# Fitting a nanobody to casein kinase II beta

The starting design is a nanobody that lays its CDR3 loop along a strand of casein kinase II subunit beta from Nematocida, while its framework rests against a helix. Nothing here was measured: the structures and the effects on binding are all computed predictions.

Target sequence: MLVSSSEEYDTTSSDMDWIDRFVDGFTDQIILRVDQSFIDDPFNLFGISDIIKGYDKAIKAFRGEDIYIPPEISVSLYYMIHQRYILTKKGLDSMHTVISSGVYGKCPRVICNGYPFLPIGLSEVPHKSNVKLFCNNCKEIYEPRNELSQVDGCAFGSTFPNLFILMYKNLFPKKKQENQKYIPRIFGFKVVN

Starting nanobody: EVQLVESGGGVVQPGGSLRLSCAASGFTLSRYSMYWYRQAAGIERELIAAILNTSFTAYVDSVKGRFTISRDNSENTMYLQMNSLRAEDTGLYYCARTEIVTRGGTMRLDQIWGQGTLVTVSS

Backbone model:
């Protein structure tokens, strides 16, 4: 399920590495290409071996060795790396570009007036739930309607939205201005039907 | 029972310093990302600083270089060291823990707040 869309297609697109093929398998830039320098630094990946079985072999494949790794392991490992990468300054800057382009969509509530969604995972570990969409205006978490529904939430984790908001407050203008409040009398009728 | 209690607020002259404390009970503070918010009169609360469960810290531009967030895990307490205070820093300061909650089948990002501690920078 979570590994099917890009993994099952062991592509012909020449000698691209696994990560390029995996990321390019999505129709939008919903998952970043993590810098090789981040992956190559063992300090950045400290502790992932406790979560990903087969880590020692799988990480060699991400570092250039031509060895087969079961897709479930490769995808989960990449998501765990991605989770950490998006919390770095460079990862946050890349996410800023992607979010600003509208890839994750906008909040559907009228009162939220098109607030951009932020991706969020309910868990930091694989195989718990798919990625969700967070609106900072209404504070609600929504189910995605596109290929994000096939992405494990651990690719983003639960801490990304607040850190992103802190760093890029100008994307989240203060709504709920007193002058914008409407109390439509019509809405008072429809409660029971 | 999860509780956050802020303290250390007071009246200080411009250029002065204060150290705010946020004592946590009912949970291990270092296992969560924690935040400082402030609220000036007539304005909604604004996020000003964060310390993640990884100890990474971040600040809004208006306080960067003047404020330092930290924590003492043995005391289960988070701190905000505020230096070079300005009149615009006057307000109620809250610490918060952010969590994902489910209510009636709907998920939301919610926050647990303390009572706040007042900082007044008088010129």
């Amino acid at each position: 399920m979570l590994v099917s869309s890009s993994e099952e297609y062991d592509t012909t697109s020449s000698d691209m590495d696994w990560i390029d093929r995996f990321v390019d398998g999505f129709t939008d830039q919903i998952i970043l290409r993590v810098d090789q320098s981040f992956i190559d630094d063992p300090f950045n990946l400290f502790g992932i071996s406790d979560i990903i079985k087969g880590y020692d072999k799988a990480i060699k494949a991400f570092r250039g060795e031509d060895i087969y790794i079961p897709p479930e392991i490769s995808v989960s490992l990449y998501y765990m790396i991605h989770q950490r990468y998006i919390l770095t300054k460079k990862g946050l800057d890349s996410m800023h570009t992607v979010i600003s382009s509208g890839v994750y969509g906008k909040c559907p509530r009228v009162i939220c007036n098109g607030y951009p969604f932020l991706p969020i995972g309910l868990s930091e570990v694989p195989h718990k739930s798919n990625v969700k969409l967070f609106c900072n205006n209404c504070k609600e978490i929504y189910e995605p309607r596109n290929e994000l529904s096939q992405v494990d939430g651990c690719a983003f984790g639960s801490t990304f939205p607040n850190l992103f908001i802190l760093m890029y407050k100008n994307l989240f203008p203060k709504k709920k201005q007193e002058n914008q409040k409407y109390i439509p009398r019509i809405f008072g009728f429809k409660v029971v039907n | 029972e999860v509780q956050l209690v802020e303290s250390g607020g007071g009246v200080v002259q411009p250029g002065g310093s204060l150290r705010l404390s946020c004592a946590a009970s009912g949970f291990t503070l270092s296992r969560y990302s924690m935040y400082w918010y402030r609220q000036a009169a007539g304005i909604e609360r604004e996020l000003i600083a964060a310390i993640l469960n990884t100890s990474f810290t971040a600040y809004v531009d208006s306080v960067k270089g003047r404020f330092t967030i930290s924590r003492d895990n043995s005391e289960n307490t988070m701190y905000l060291q505020m230096n070079s205070l300005r009149a615009e820093d006057t307000g109620l300061y809250y610490c918060a823990r952010t969590e994902i909650v489910t209510r009636g089948g709907t998920m939301r990002l919610d926050q647990i707040w303390g009572q706040g501690t007042l900082v007044t920078v008088s010129s």

Numbering runs sequentially along each chain, without an antibody scheme. The nanobody's Met107 and Leu109 pair backbone to backbone with target Ile141 and Lys139, and its Arg108 hydrogen-bonds to the backbone of target Cys138. The side chains of Ile100, Met107 and Leu109 cover a hydrophobic target patch of Ile120, Leu122, Phe134 and Ile141. At the helix, the nanobody's Thr98 hydrogen-bonds to target Asn162, and its Leu47 meets target Leu166.

Each round alters the best design so far, called the reference.

## CDR3 and its surroundings

What happens when Ser55 goes to Gly and Thr98 to Ser? Computed binding goes up sharply, and this variant becomes the reference. Position 55 has no stable target contact either way, and Ser98 keeps the hydrogen bond to target Asn162. The nanobody shifts, and its Ser33 gains a hydrogen bond to target Thr159. Neither change can take the credit alone.

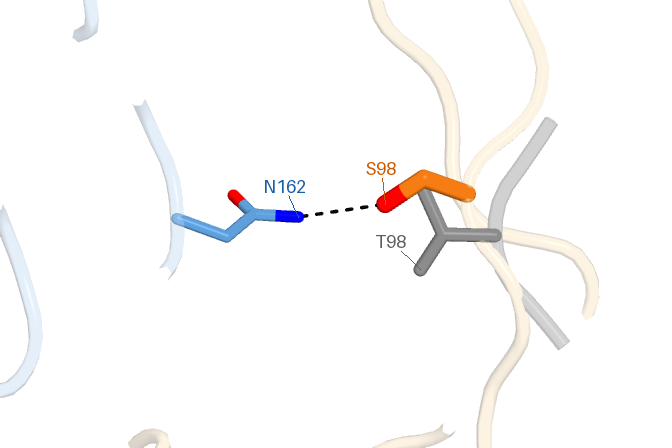
Thr98 to Ser beside target Asn162, with the old side chain in gray, the new in orange and the target in blue. Each close-up shows one of several predicted models, with close polar atoms joined by dashes; the text counts only contacts that most of the models share.

How does Gln111 to Tyr fare? It is predicted to impair binding severely. Tyrosine turns a faint contact with target Asn162 into a hydrogen bond, but the nanobody moves, and its Ser98 and Tyr35 lose their hold on that residue. The new bond seems to displace more useful interactions.

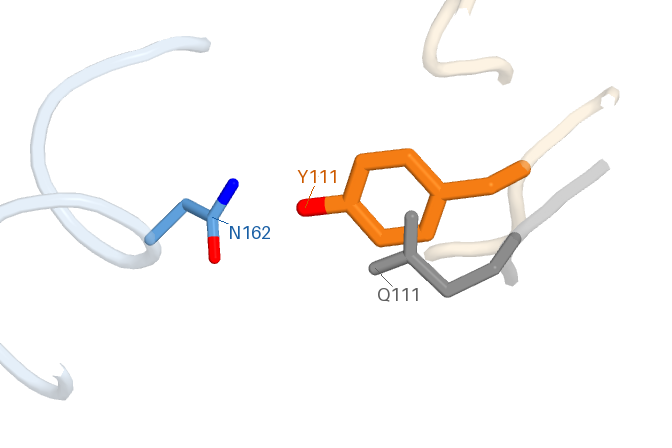
Gln111 to Tyr beside target Asn162.

What does Arg108 to Val do? It brings a large predicted loss. Valine still touches target Lys139 and Glu140, but it cannot make arginine's salt bridge to Glu140 or its hydrogen bond to the Cys138 backbone. The pose shifts, suggesting that these polar links help position the loop.

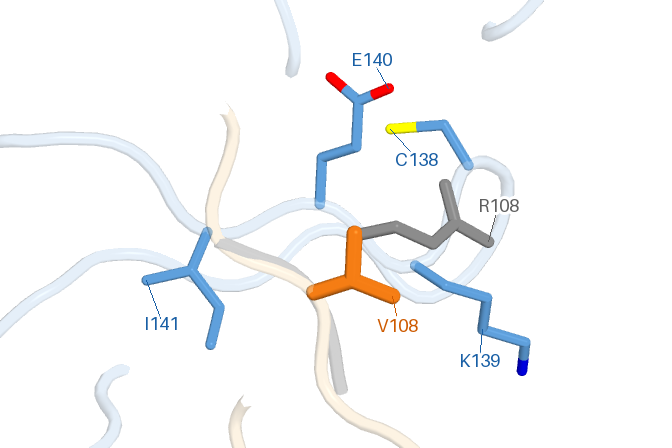
Arg108 to Val with target Cys138, Lys139, Glu140 and Ile141.

## Along the helix and the strand

Over in CDR2, what comes of Tyr59 to Arg? It is expected to enhance affinity and is carried forward. Both side chains only graze target Leu166 and Met167, so direct contacts do not explain the result. The effect may be indirect, since the backbone of the nanobody's Leu47 gains a hydrogen bond to target Lys169.

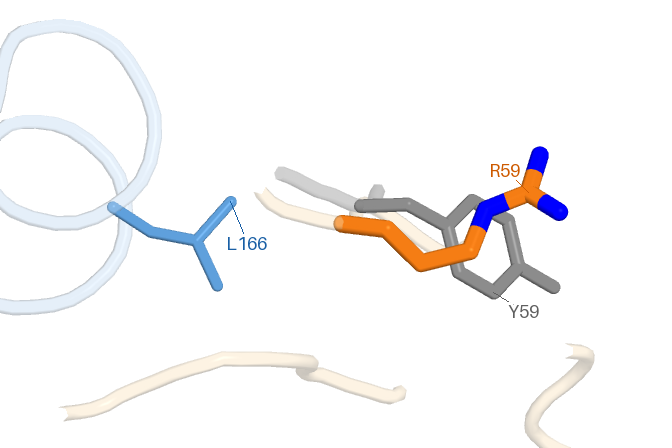
Tyr59 to Arg near target Leu166.

And Met107 to Leu, on the strand? Computed binding stays about level, so the reference keeps methionine. Leucine preserves the contacts with target Leu122 and Ile141, along with the backbone pairing. Contact with target Lys132 goes, as does some packing elsewhere, apparently at little cost.

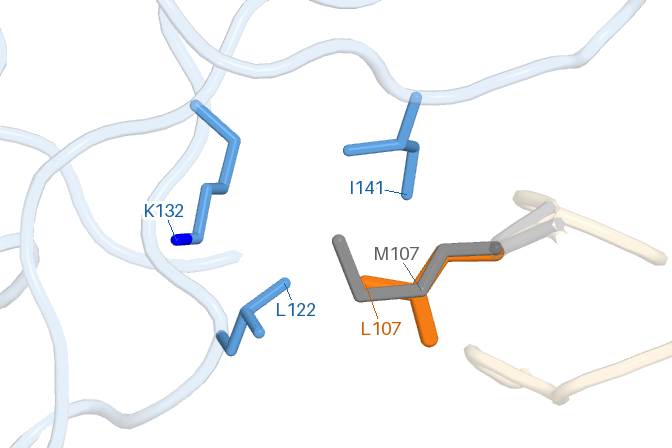
Met107 to Leu among target Leu122, Lys132 and Ile141.

What if Ser33 to His accompanies Gln111 to Tyr? The pair is expected to reduce affinity greatly. Histidine keeps a hydrogen bond to target Thr159 and also leans against it. Tyr111 again bonds to target Asn162 while Ser98 loses its own bond there. That repetition points toward the tyrosine, though histidine may contribute.

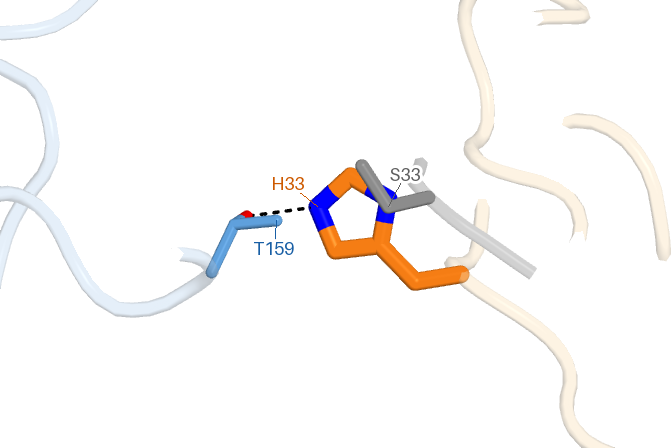
Ser33 to His beside target Thr159.

What is the effect of Leu109 to Ala? Computed binding drops steeply. Alanine retains the backbone bond to target Lys139 and still touches Phe134, but no longer reaches Ile120, and the pose shifts. Backbone pairing appears to need the support of a side chain large enough to cover the hydrophobic patch.

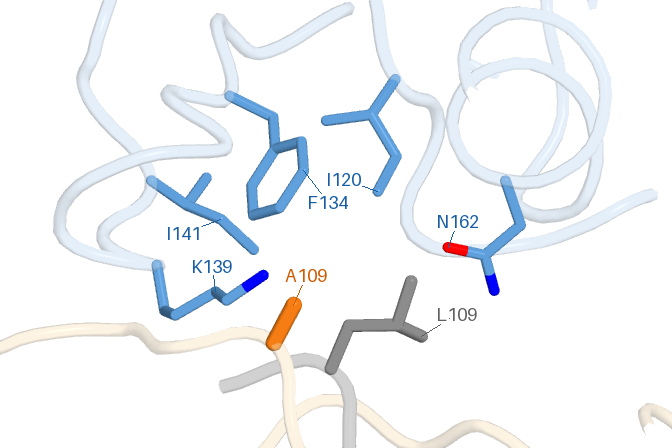
Leu109 to Ala with target Ile120, Phe134 and Lys139.

How about Leu52 to Gln? The predicted loss is large. Leucine lightly brushes target Leu87, Thr159 and Leu163, whereas glutamine hydrogen-bonds to target Gln83 and Thr159 and lies against Glu124. The nanobody shifts, breaking the links from its Ser33 to target Thr159 and its Tyr35 to target Asn162. The added bonds may come at the price of a poorer overall fit.

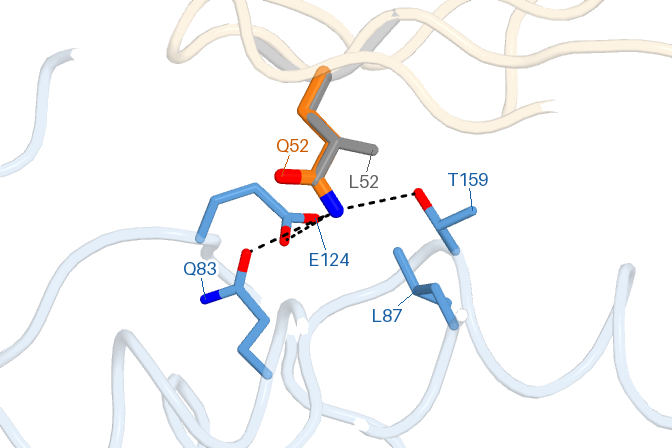
Leu52 to Gln near target Gln83, Leu87, Glu124 and Thr159, with the old binder laid onto the new pose.

## Around target Thr159 and the paired strand

What follows from Ser33 to Ile with Arg108 to Ile? Computed binding falls a long way. Ile33 trades a hydrogen bond with target Thr159 for nonpolar contact. Ile108 rests against target Lys139 but gives up the links to Cys138 and Glu140, and the pose moves. The earlier valine result suggests that losing arginine could be enough to explain this round.

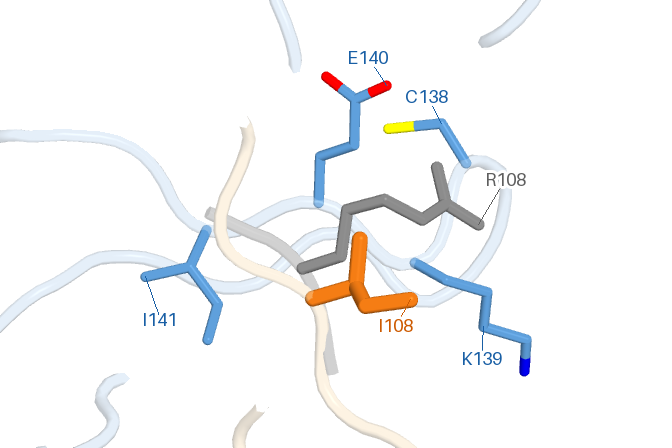
Arg108 to Ile with target Cys138, Lys139 and Glu140.

Where do Tyr35 to Asn and Leu109 to Pro lead? They are predicted to impair binding heavily. Asn35 loses tyrosine's contact with target Asn162. Proline still meets the hydrophobic patch, but it has no backbone NH to donate, and the pairing with target Lys139 disappears. Either loss could underlie the shifted pose.

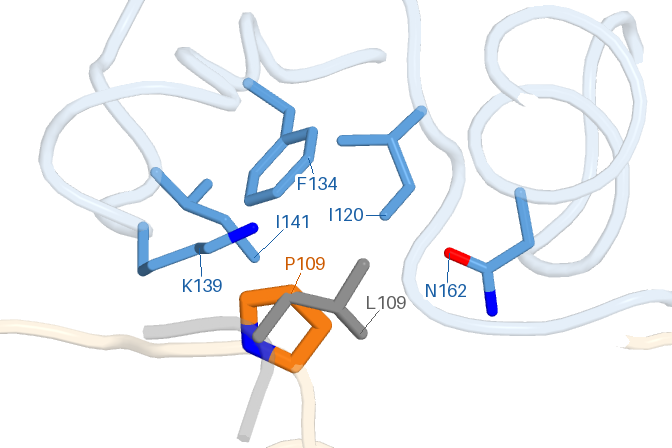
Leu109 to Pro with target Ile120, Phe134, Lys139 and Ile141.

What about Ala58 to Leu together with Arg108 to Val? This is a large predicted loss, and the nanobody can no longer be placed reliably, leaving no contacts to interpret. Val108 has already fared poorly alone. Ala58 sits at the fringe of target Leu163, Leu166 and Met167, where leucine might cause crowding, but its share is unknown.

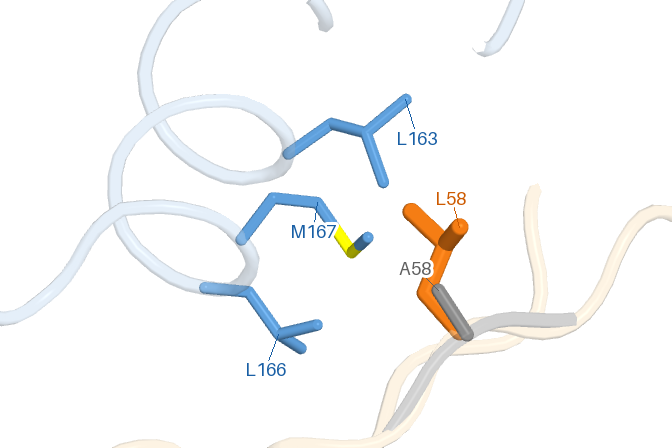
Ala58 to Leu near target Leu163, Leu166 and Met167, with the variant laid onto the earlier design's pose.

How does Ser33 to Pro turn out? It is predicted to improve binding and joins the reference. Proline replaces the hydrogen bond to target Thr159 with close packing, and the nanobody's Phe56 gains contact with target Leu163. The serine bond therefore looks dispensable, and proline's rigid ring may hold CDR1 in a shape that suits the helix.

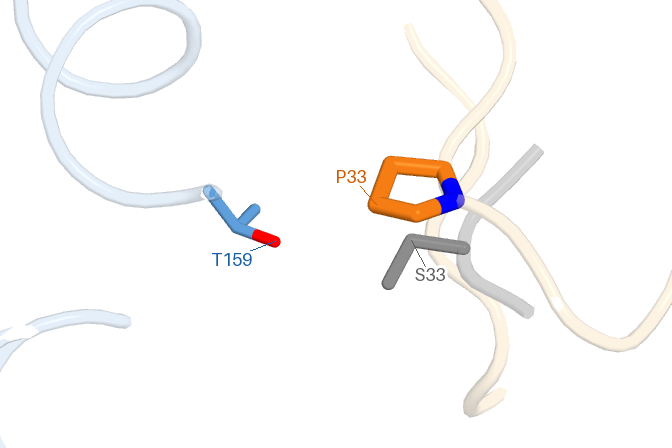
Ser33 to Pro beside target Thr159.

## The face formed by CDR1 and CDR2

What does Ala58 to Trp bring? Computed binding goes down sharply. Tryptophan touches target Leu87 and Leu163 and hydrogen-bonds to the Leu87 backbone. Yet the nanobody moves, and its Pro33, Tyr35 and Ile43 leave target Thr159, Asn162 and Lys174, respectively. Alanine's value here probably lies in taking up little room.

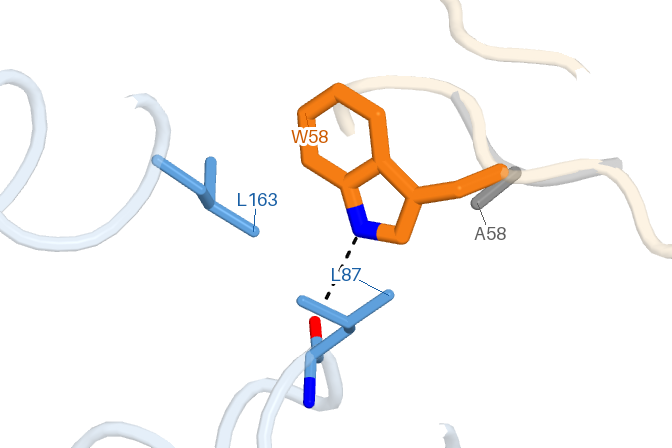
Ala58 to Trp near target Leu87 and Leu163, with the old binder laid onto the new pose.

What if Tyr35 goes to Arg and Ala58 to Ile? The combination is expected to reduce affinity substantially. Position 35 moves from target Asn162 to a hydrogen bond with Thr159, and Ile58 reaches target Leu87. The nanobody's Pro33 and Ile43 lose their partners, as they do with tryptophan. Bulk at 58 may again be involved, but the changes cannot be separated.

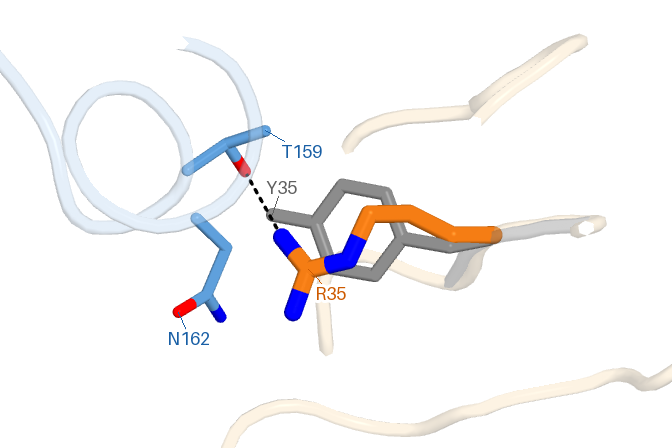
Tyr35 to Arg near target Thr159 and Asn162, with the old binder laid onto the new pose.

How do Tyr35 to Asn and Ile100 to Pro combine? They give a heavy predicted loss. Asn35 gives up target Asn162 and merely skims Thr159, while Pro100 keeps target Leu122 but loses Ile141. The pose shifts, plausibly because contact thins at the helix and the strand at once.

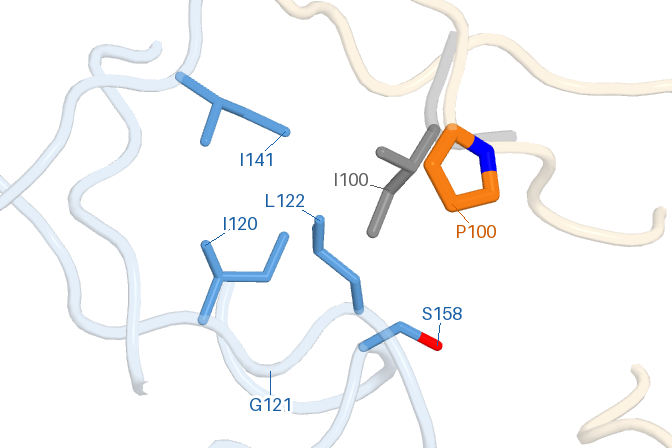
Ile100 to Pro with target Ile120, Leu122 and Ile141.

And Tyr35 to Leu with Ala50 to Asp? Computed binding drops far below the reference, and the predicted placement is too uncertain to read contacts from. Removing the ring that lies against target Asn162 may be costly. So may putting a charge near hydrophobic target Leu166, which alanine only just reaches.

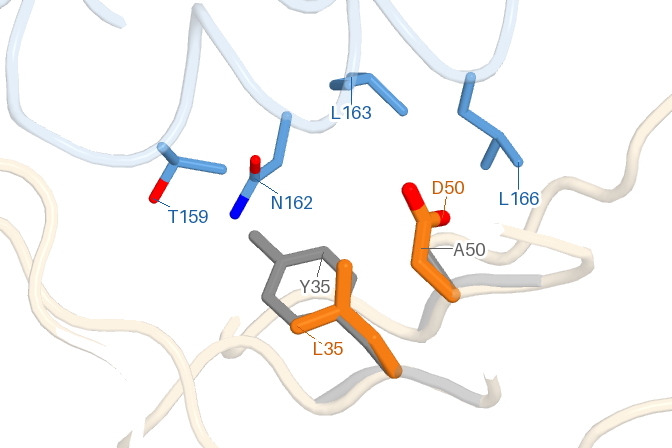
Ala50 to Asp and Tyr35 to Leu near target Asn162 and Leu166, with the variant laid onto the earlier design's pose.

## CDR3 over the hydrophobic patch

What happens with Met107 to Arg? Predicted affinity is essentially unchanged, and methionine stays. Arginine keeps the backbone pairing and the contacts with target Leu122 and Ile141, presumably through its long carbon chain. It adds a salt bridge to target Glu143, but sits near the positively charged target Lys132, so attraction and repulsion may cancel.

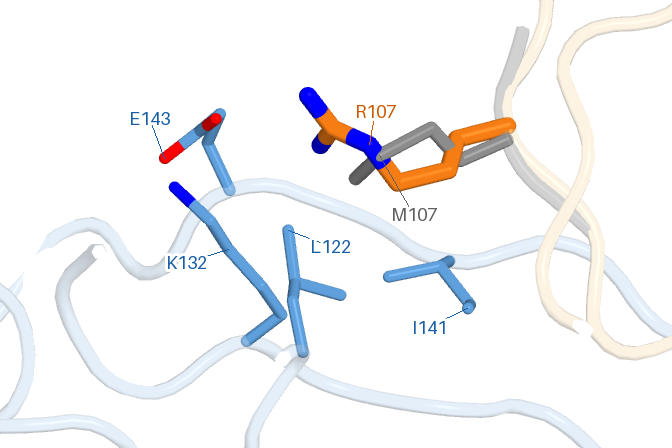
Met107 to Arg among target Leu122, Lys132, Ile141 and Glu143.

What results from Ser98 to Thr with Leu109 to Arg? The pair is predicted to impair binding strongly. Thr98 loses the hydrogen bond to target Asn162, which Arg109 now bonds to instead. Arginine keeps its links to target Phe134 and Lys139 but leaves Ile120. That echoes the alanine variant, although the return to threonine may matter too.

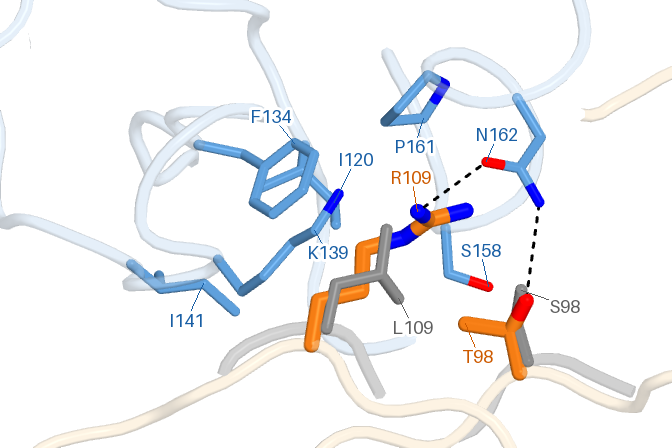
Leu109 to Arg and Ser98 to Thr with target Ile120, Phe134, Lys139 and Asn162.

## The whole interface

The best design carries Ser33 to Pro, Ser55 to Gly, Tyr59 to Arg and Thr98 to Ser. It shows a large predicted gain over the start, with a confidently modelled interface.

Its sequence: EVQLVESGGGVVQPGGSLRLSCAASGFTLSRYPMYWYRQAAGIERELIAAILNTGFTARVDSVKGRFTISRDNSENTMYLQMNSLRAEDTGLYYCARSEIVTRGGTMRLDQIWGQGTLVTVSS

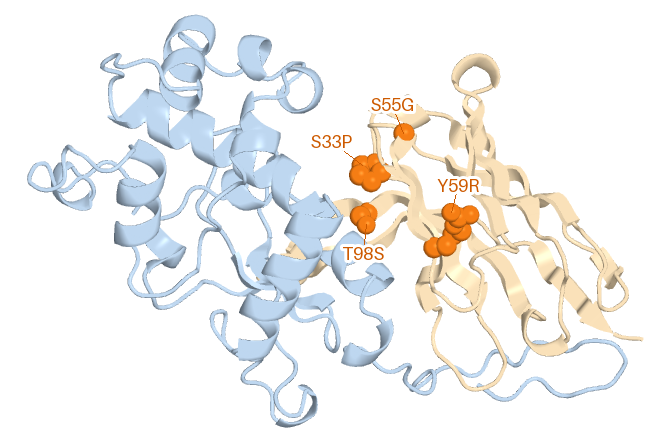
The final complex, with the target in pale blue, the binder in pale orange and the side chains that differ from the start as orange spheres.

The predictions favor a CDR3 that pairs with the target strand through the backbones of positions 107 and 109. They favor leucine at 109 to reach target Ile120 and Phe134, and arginine at 108 to engage target Cys138 and Glu140. Ile100 helps cover target Leu122 and Ile141, while position 107 accepts methionine, leucine or arginine, all with enough nonpolar length to do likewise.

At the helix, the favored design puts proline at 33 against target Thr159, with Tyr35 and a small hydrogen-bonding Ser98 sharing target Asn162. Every replacement of Tyr35 fares poorly, though always alongside another change. Position 52 does better with leucine than glutamine, 58 with small alanine, and 59 with arginine. The framework extends the interface, with Leu47 on target Leu166 and Ile43 and Glu46 at target Lys174.

The models argue against bulk at 58, tyrosine at 111 and, less certainly, proline at 100 or 109 and a charge at 50. Across these rounds, they favor keeping the nanobody seated on both helix and strand over adding hydrogen bonds that disturb that fit.